Scientist: The binder covers a helix on the target, a putative acetyltransferase from Paraburkholderia, along with neighbouring loops and strands.

The target's sequence is MNASGVSYQVVSPADQDAYKQFMTDLFDEELETLPDRLATVSDQQWAEFIKRRAGEHSVLYVARHEGRLVGGGGVGRIEQPSREHTVGLALNVAREYRGQGIGRALLVHTLLWAARAPSVERIELEVTANNASAIHLYQSVGFVVEGVKRDAFKKGERLIDLVQMAITGHDVRLPKC

The starting design, a 76-residue minibinder, is SEHLRLRVEFRLKIAKVVLDYLEDNPDAPEVLITGSFDLLDILAEMLKDSKNEEQKERVREYLRRAEALWEAKQRQ

Folding the sequences together gives this model.
Amino acid sequence: MNASGVSYQVVSPADQDAYKQFMTDLFDEELETLPDRLATVSDQQWAEFIKRRAGEHSVLYVARHEGRLVGGGGVGRIEQPSREHTVGLALNVAREYRGQGIGRALLVHTLLWAARAPSVERIELEVTANNASAIHLYQSVGFVVEGVKRDAFKKGERLIDLVQMAITGHDVRLPKC
Amino acid sequence: SEHLRLRVEFRLKIAKVVLDYLEDNPDAPEVLITGSFDLLDILAEMLKDSKNEEQKERVREYLRRAEALWEAKQRQ
């Protein structure tokens, strides 16, 4: 199977149940790169998540093949003073659809949205250190590793580092002595 | 301003990614090139916002690449 026949749209409220099911199925794949369980959320919390992800400061794209959601990727503004110029990125693709360019396509749609958004000046993400394919993808589109949070992710009894990556307008700004 | 210059640099990094993707993927959706959130609109805005001739020339190069992609789509 290839990326042909896959469509990409901004998520809508009508997608609530499908997106919930997509995320549930993703967690049932027992991937080493995902938490042990999906966080407990009510139908109301899912509705609010979807509504927020079609808002002014956030976007969520979904990938659809033959009527089924097979991927999701998007950004949300960091809602803290002094950090509102930053969006955080997340990306997920169903196991059967990996290695077909869907992740890169979702990322391209999401990055273009961020470039147009007037307040966005930085895109950041965290990825588990054992997720080599995701790290490679992010580096291929210009994300730069900024640091490592040691033992910041727990999967079963295992502790895994979180790699921090970002795109911004400059490389490094050193403090003056 | 330095803030505006850095804003253009941020958008240049993203524009390069989108251009590379479109050049590698002839089946990519036309809406990425033209439309409400398209590459051509972003590049045109960047040209207006560019702080100096070096930035302007880099934006013009990306705009030429985007226009070539658009013309190729029209011949299909």

How do they fit together?

Colleague: The binder's first helix runs from the target's Glu121 and His170, past Leu111 and Ala115, to Arg104. Its second helix meets the target's His109, Leu112 and Arg116. The structures and outcomes are all computed, with each effect reflecting a model's assessment of the interface rather than a measurement.

Scientist: Take V17L/V18I. The binder's Val17 rests on the target's Val141, and Val18 on Val108. Does this design improve predicted binding?

Colleague: No, it's a large regression. Leu17 still meets Val141, while Ile18 moves over to the target's Leu112. Both edits add a carbon, so this greasy patch may have little spare room. We keep the starting sequence as the working design.

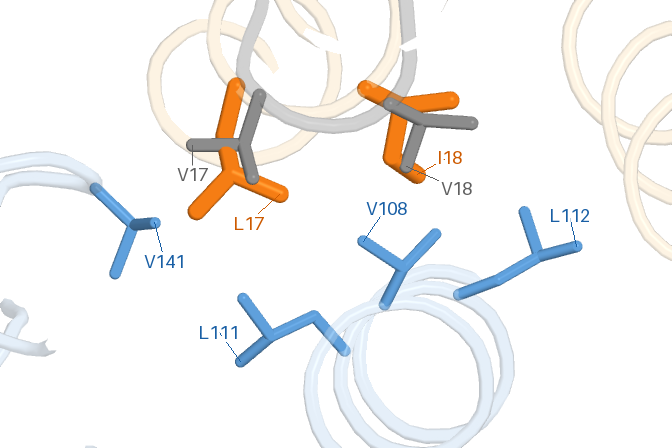
V17L/V18I near the target's Val108, Leu112 and Val141, with old side chains gray, new ones orange and target residues blue. The close-ups each come from a single predicted structure, whose polar contacts are dashed; the description keeps to bonds found in a majority of the models.

Scientist: In F10A/K13L/Y21F, the binder's Phe10 starts out nestled against the target's Val120 through Ile123, Ile167 and Thr168. Lys13 touches Ile167, hydrogen-bonds to Thr168's backbone and pairs with Asp171. Tyr21 lies on Arg104, Ala105 and Val108. Do these edits hurt predicted binding?

Colleague: Yes, badly, and the model can't place the binder reliably. Removing a well-packed ring and a salt bridge together is a plausible cause, though the lost tyrosine hydroxyl may also count.

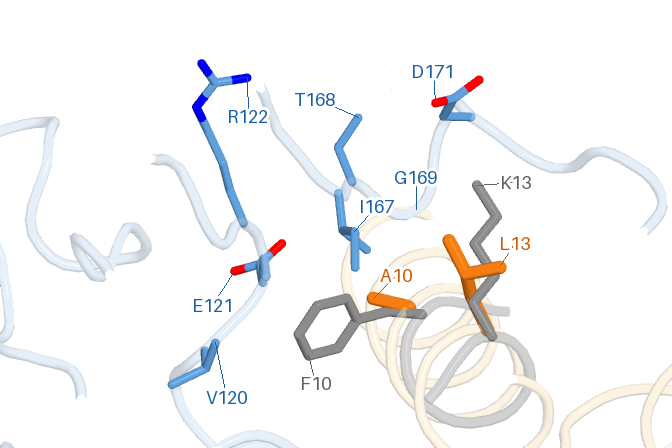
F10A and K13L beside the target's Val120, Ile167, Thr168 and Asp171.

Scientist: The binder's Leu6 touches the target's His170, and Ile14 sits on Leu111 and Ala115. Is L6M/I14V neutral in the model?

Colleague: No, it's detrimental. Both replacements keep the same partners, so any explanation is tentative. Valine may fill the space less fully, and flexible methionine may settle less firmly.

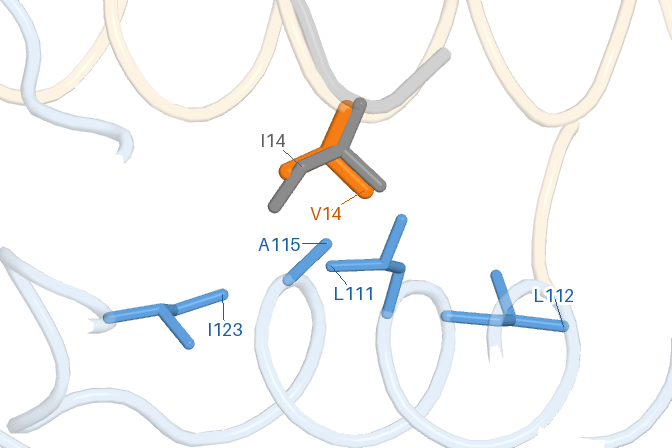
I14V among the target's Leu111, Leu112, Ala115 and Ile123.

Scientist: Neither Val31 nor Glu54 of the binder has a consistent target contact. What's your best estimate for V31I/E54D: stronger binding, weaker or unchanged?

Colleague: Stronger, by this estimate, so it becomes the working design. Ile31 just grazes the target's His109, and Asp54 stays off the interface. Those contacts do little to explain the gain.

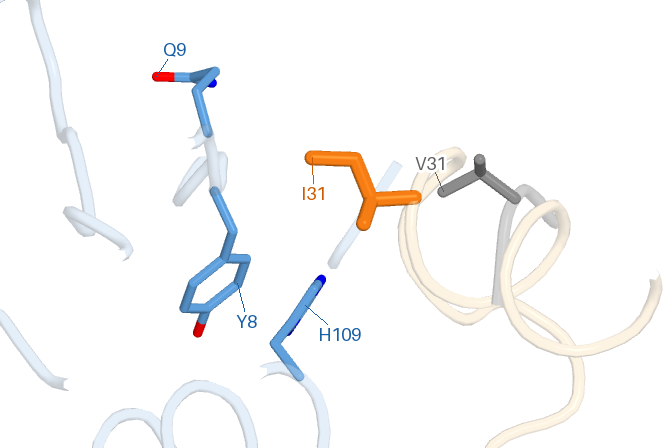
V31I near the target's Tyr8, Gln9 and His109.

Scientist: The binder's Arg7 hydrogen-bonds to the target's backbone at Ala117, Pro118 and Val120. Arg11 does so at Ala115, and Lys13 holds Thr168 and Asp171. Is predicted binding enhanced by R7W/R11W/K13N?

Colleague: No, it's greatly diminished, and the binder shifts position. Trp7 lies against the target's Val120, Glu121, Thr168 and Gly169, Trp11 against Ala114 and Ala115, and Asn13 bonds to Val141's backbone instead. Exposed backbone carbonyls suit arginine's hydrogen-bond donors, and ring packing probably can't replace those bonds and the lysine's salt bridge.

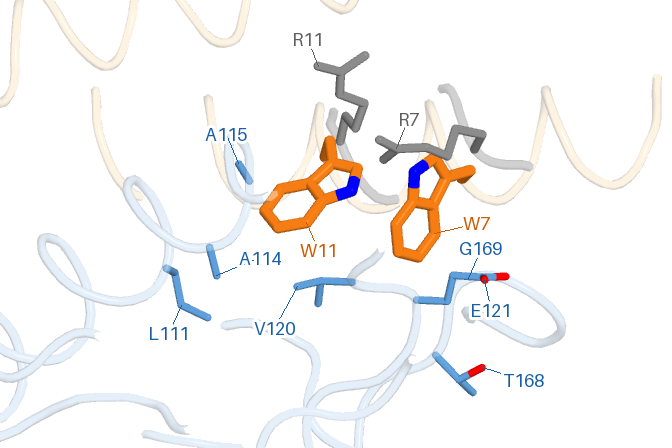
R7W and R11W near the target's Ala115, Val120 and Glu121, with the old binder laid onto the new pose.

Scientist: V8A/D24A changes two binder residues with no lasting hold on the target. Is that a predicted improvement?

Colleague: No, a regression. Neither alanine engages the target. The binder's Phe10 picks up the target's Ala114 while Tyr21 loses Ala105, so the helix may sit a little differently, but the cause is unclear.

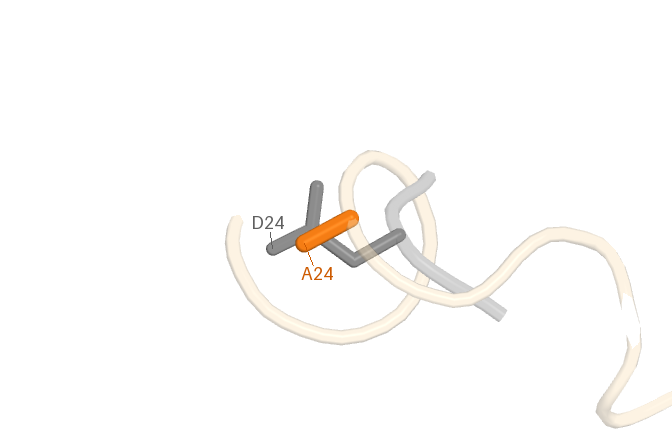
D24A, with no target residue close enough to be drawn.

Scientist: The binder's Asp38 forms a salt bridge with the target's Arg116, while Asp49 and Leu69 are off the interface. Does D38E/D49N/L69H hurt binding in the prediction?

Colleague: No, it helps a great deal, and all three edits enter the working design. Glu38 keeps the bridge, Asn49 and His69 stay clear of the target, and the binder's Arg11 takes over from Arg7 in bonding to the target's Ala117 backbone. Glutamate's longer reach may suit Arg116, but indirect effects of the other edits could matter as much.

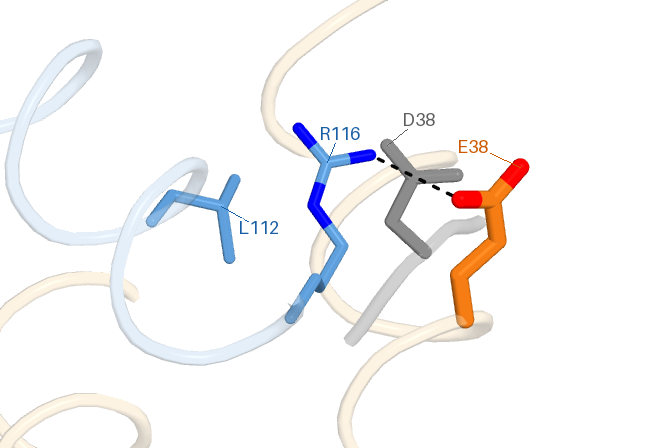
D38E beside the target's Leu112 and Arg116.

Scientist: The binder's Phe10 has its original neighbours. Arg11 now bonds to the target's backbone at Ala115, Ala117, Pro118 and Val120, and Lys13 bonds to Thr168 and His170 while pairing with Asp171. Is F10Y/R11Y/K13R predicted to be neutral?

Colleague: No, it's detrimental. Tyr10 keeps the ring's contacts except with the target's Arg122, and Arg13 keeps the salt bridge and adds a bond to Gly169's backbone. Tyr11 touches Ala115 but makes none of the arginine's hydrogen bonds. That loss is my main suspect, though it isn't isolated.

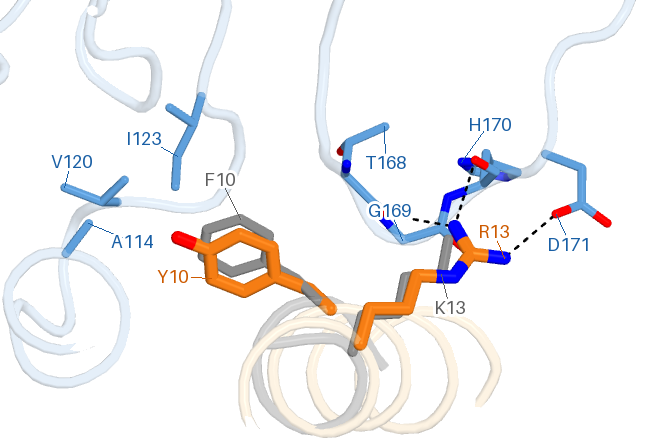
F10Y and K13R near the target's Val120, Ile123, Thr168 and Asp171.

Scientist: The binder's His3 leans on and hydrogen-bonds to the target's Glu121, Lys13 pairs with Asp171, and Asp27 brushes Met1 and Asn2. Would you estimate that H3Y/K13H/D27N strengthens, weakens or preserves binding?

Colleague: Weakens it sharply, by this estimate. Tyr3 keeps both interactions with Glu121, and Asn27 loses only faint contacts. His13 turns to the target's Val141 backbone and Ile167. Shorter and mostly uncharged, it gives up the bridge to Asp171, which may be the main cost.

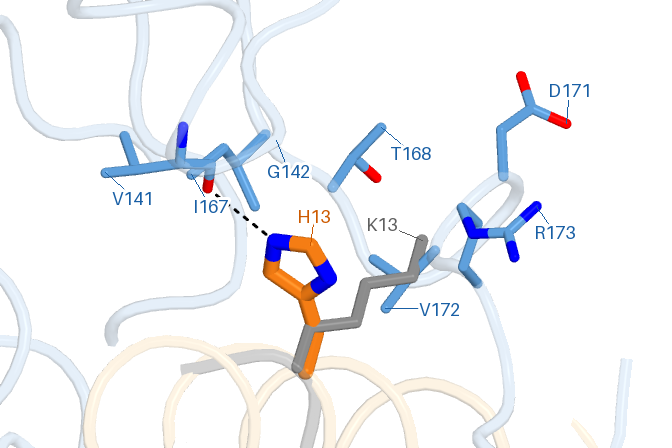
K13H near the target's Val141, Ile167, Thr168 and Asp171.

Scientist: The binder's Leu6 covers the target's Gly169 and His170, Glu9 touches Gly169, and Lys13 grips the same loop. Does L6D/E9S/K13Q enhance modelled binding?

Colleague: No, it's much diminished, and the binder moves. Ser9 still meets Gly169, but Asp6 only skims the target's Glu121, a like charge, and Gln13 makes glancing contacts with Ile167, Thr168 and Val172. Losing both greasy cover and a positive charge probably loosens the hold on this loop.

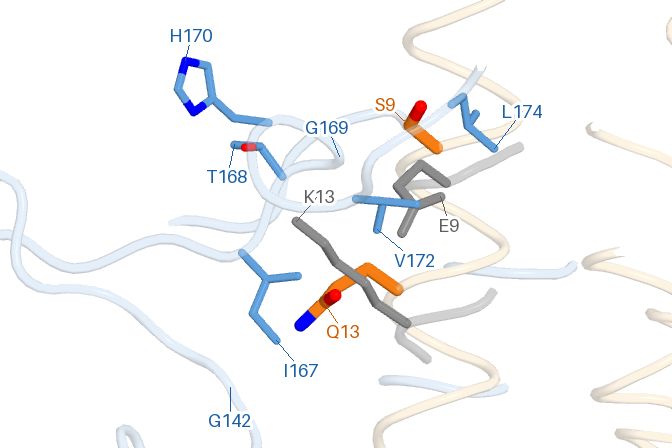
K13Q and E9S near the target's Ile167, Thr168, Gly169 and Val172.

Scientist: The binder's Phe10 sits against the target's Val120, Ile123 and Ile167, among others, and Leu39 lies on Leu112, Ala115 and Arg116. Is F10K/L39R an improvement in the model?

Colleague: No, a large regression, with no dependable placement of the binder. Both edits put charge into largely greasy surroundings, where shedding water is costly, and Arg39 might also be repelled by the target's Arg116.

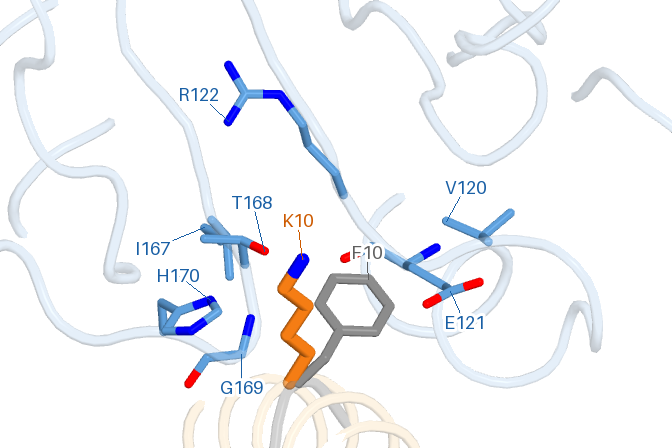
F10K near the target's Val120, Glu121 and Ile167, with the variant laid onto the earlier design's pose.

Scientist: The binder's His3 bonds to the target's Glu121, and Ile14 rests on Leu111 and Ala115. Is H3I/I14Y predicted to hurt binding?

Colleague: Yes, severely. Ile3, whose side chain can't hydrogen-bond, loses hold of the target. Tyr14 reaches further, adding the target's Ile123 and Ile167, but the binder's Lys13 loses its bridge to Asp171. The bulky ring may disturb its neighbours, so extra contacts needn't mean a better fit.

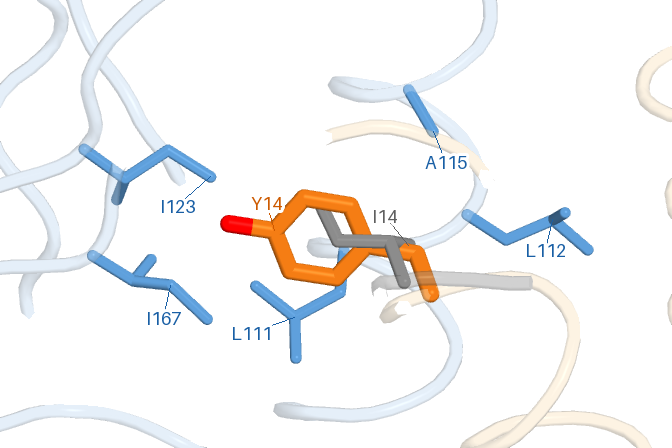
I14Y among the target's Leu111, Ala115, Ile123 and Ile167.

Scientist: The binder's Leu6 covers the target's Gly169 and His170, Val17 meets Val141, and Ile31 grazes His109. Is L6Q/V17A/I31V neutral for computed binding?

Colleague: No, it's strongly detrimental. Gln6 hardly reaches leucine's partners, Ala17 still meets Val141 with less bulk, and the restored Val31 rests against His109. Thinner nonpolar packing at positions 6 and 17 is a plausible reason, though this design also undoes part of an earlier favorable pair of edits.

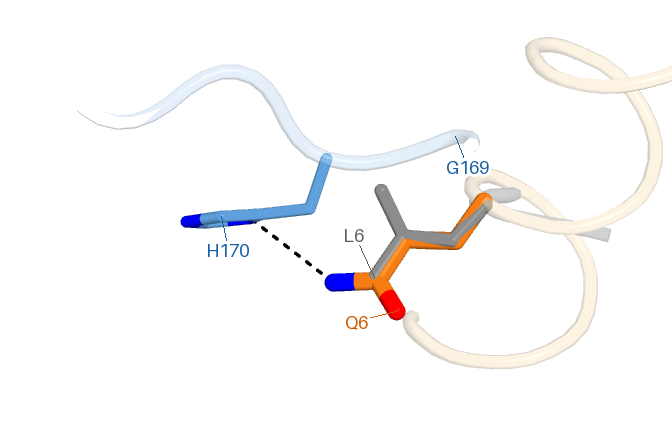
L6Q beside the target's Gly169 and His170.

Scientist: F10N/P29E/L39P replaces the binder's ring against the target's Ile123 and Ile167, a proline that brushes Tyr8 and His109, and the leucine on Leu112, Ala115 and Arg116. What's your estimate: stronger, weaker or preserved binding?

Colleague: Far weaker, by this estimate, and the model finds no convincing arrangement for the complex. Asparagine is small and polar for the ring's site, and proline at 39 could break the binder's second helix. Glu29's share is unknown.

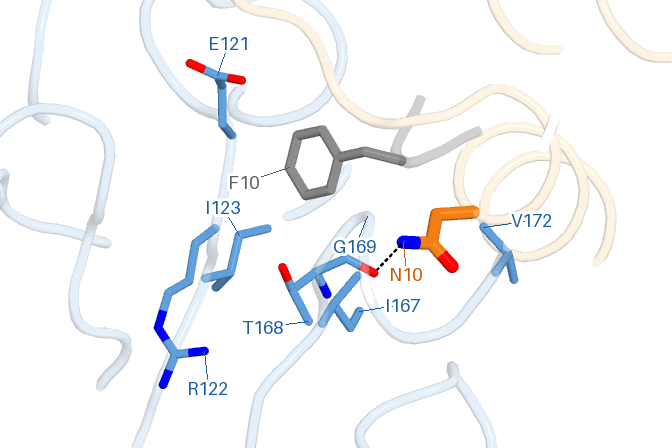
F10N near the target's Glu121, Arg122, Ile123 and Ile167.

Scientist: The binder's Glu9 touches the target's Gly169, Ile14 sits on Leu111 and Ala115, and Ile42 lies along Arg116. Is predicted binding enhanced by E9Y/I14W/I42E?

Colleague: No, it's greatly diminished. Tyr9 finds the target's Val172 and Leu174, Trp14 adds Ala114, Ile123 and Ile167, and Glu42 forms a salt bridge with Arg116. Yet the binder's His3 loses Glu121, and Phe10 loses Val120. Oversized tryptophan may be pushing the first helix out of its seat.

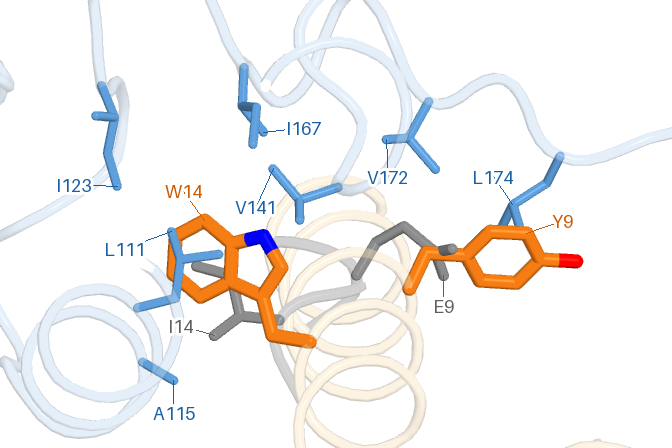
I14W and E9Y near the target's Leu111, Ile123, Val172 and Leu174.

Scientist: Which design comes out best overall?

Colleague: The working design, carrying V31I/D38E/D49N/E54D/L69H. It has a confidently modelled interface and is predicted to bind far better than the start.

Its sequence is SEHLRLRVEFRLKIAKVVLDYLEDNPDAPEILITGSFELLDILAEMLKNSKNEDQKERVREYLRRAEAHWEAKQRQ

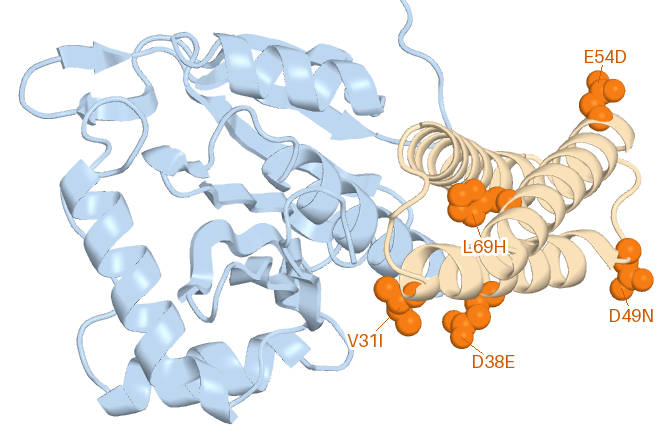
The whole final complex, with the target pale blue, the binder pale orange and side chains that differ from the start shown as orange spheres.

Scientist: So what does this target want from a binder?

Colleague: The edits come in groups, so advice on any single position is an inference. The predictions favor an aromatic ring at binder position 10, preferably phenylalanine, against the target's Val120, Ile123 and Ile167. Along the greasy stretch they favor medium-sized aliphatic side chains: the binder's Ile14 on the target's Leu111 and Ala115, Val17 on Val141, Val18 on Val108, and Leu39 on Leu112. The binder's Leu6 and Tyr21 cover the two ends.

Around that core, they favor the binder's Arg11 bonding to the target's backbone from Ala115 to Val120, with Arg7 alongside, Lys13 pairing with Asp171, a hydrogen-bond donor such as His3 facing Glu121, and Glu38 facing Arg116.

They disfavor designs that put small or charged residues at binder position 10, remove the positive charge at 11 or 13, shrink or enlarge 14 or 17, or put arginine or proline at 39. The predicted gains come with the first helix left intact and modest edits at the rim or away from the interface.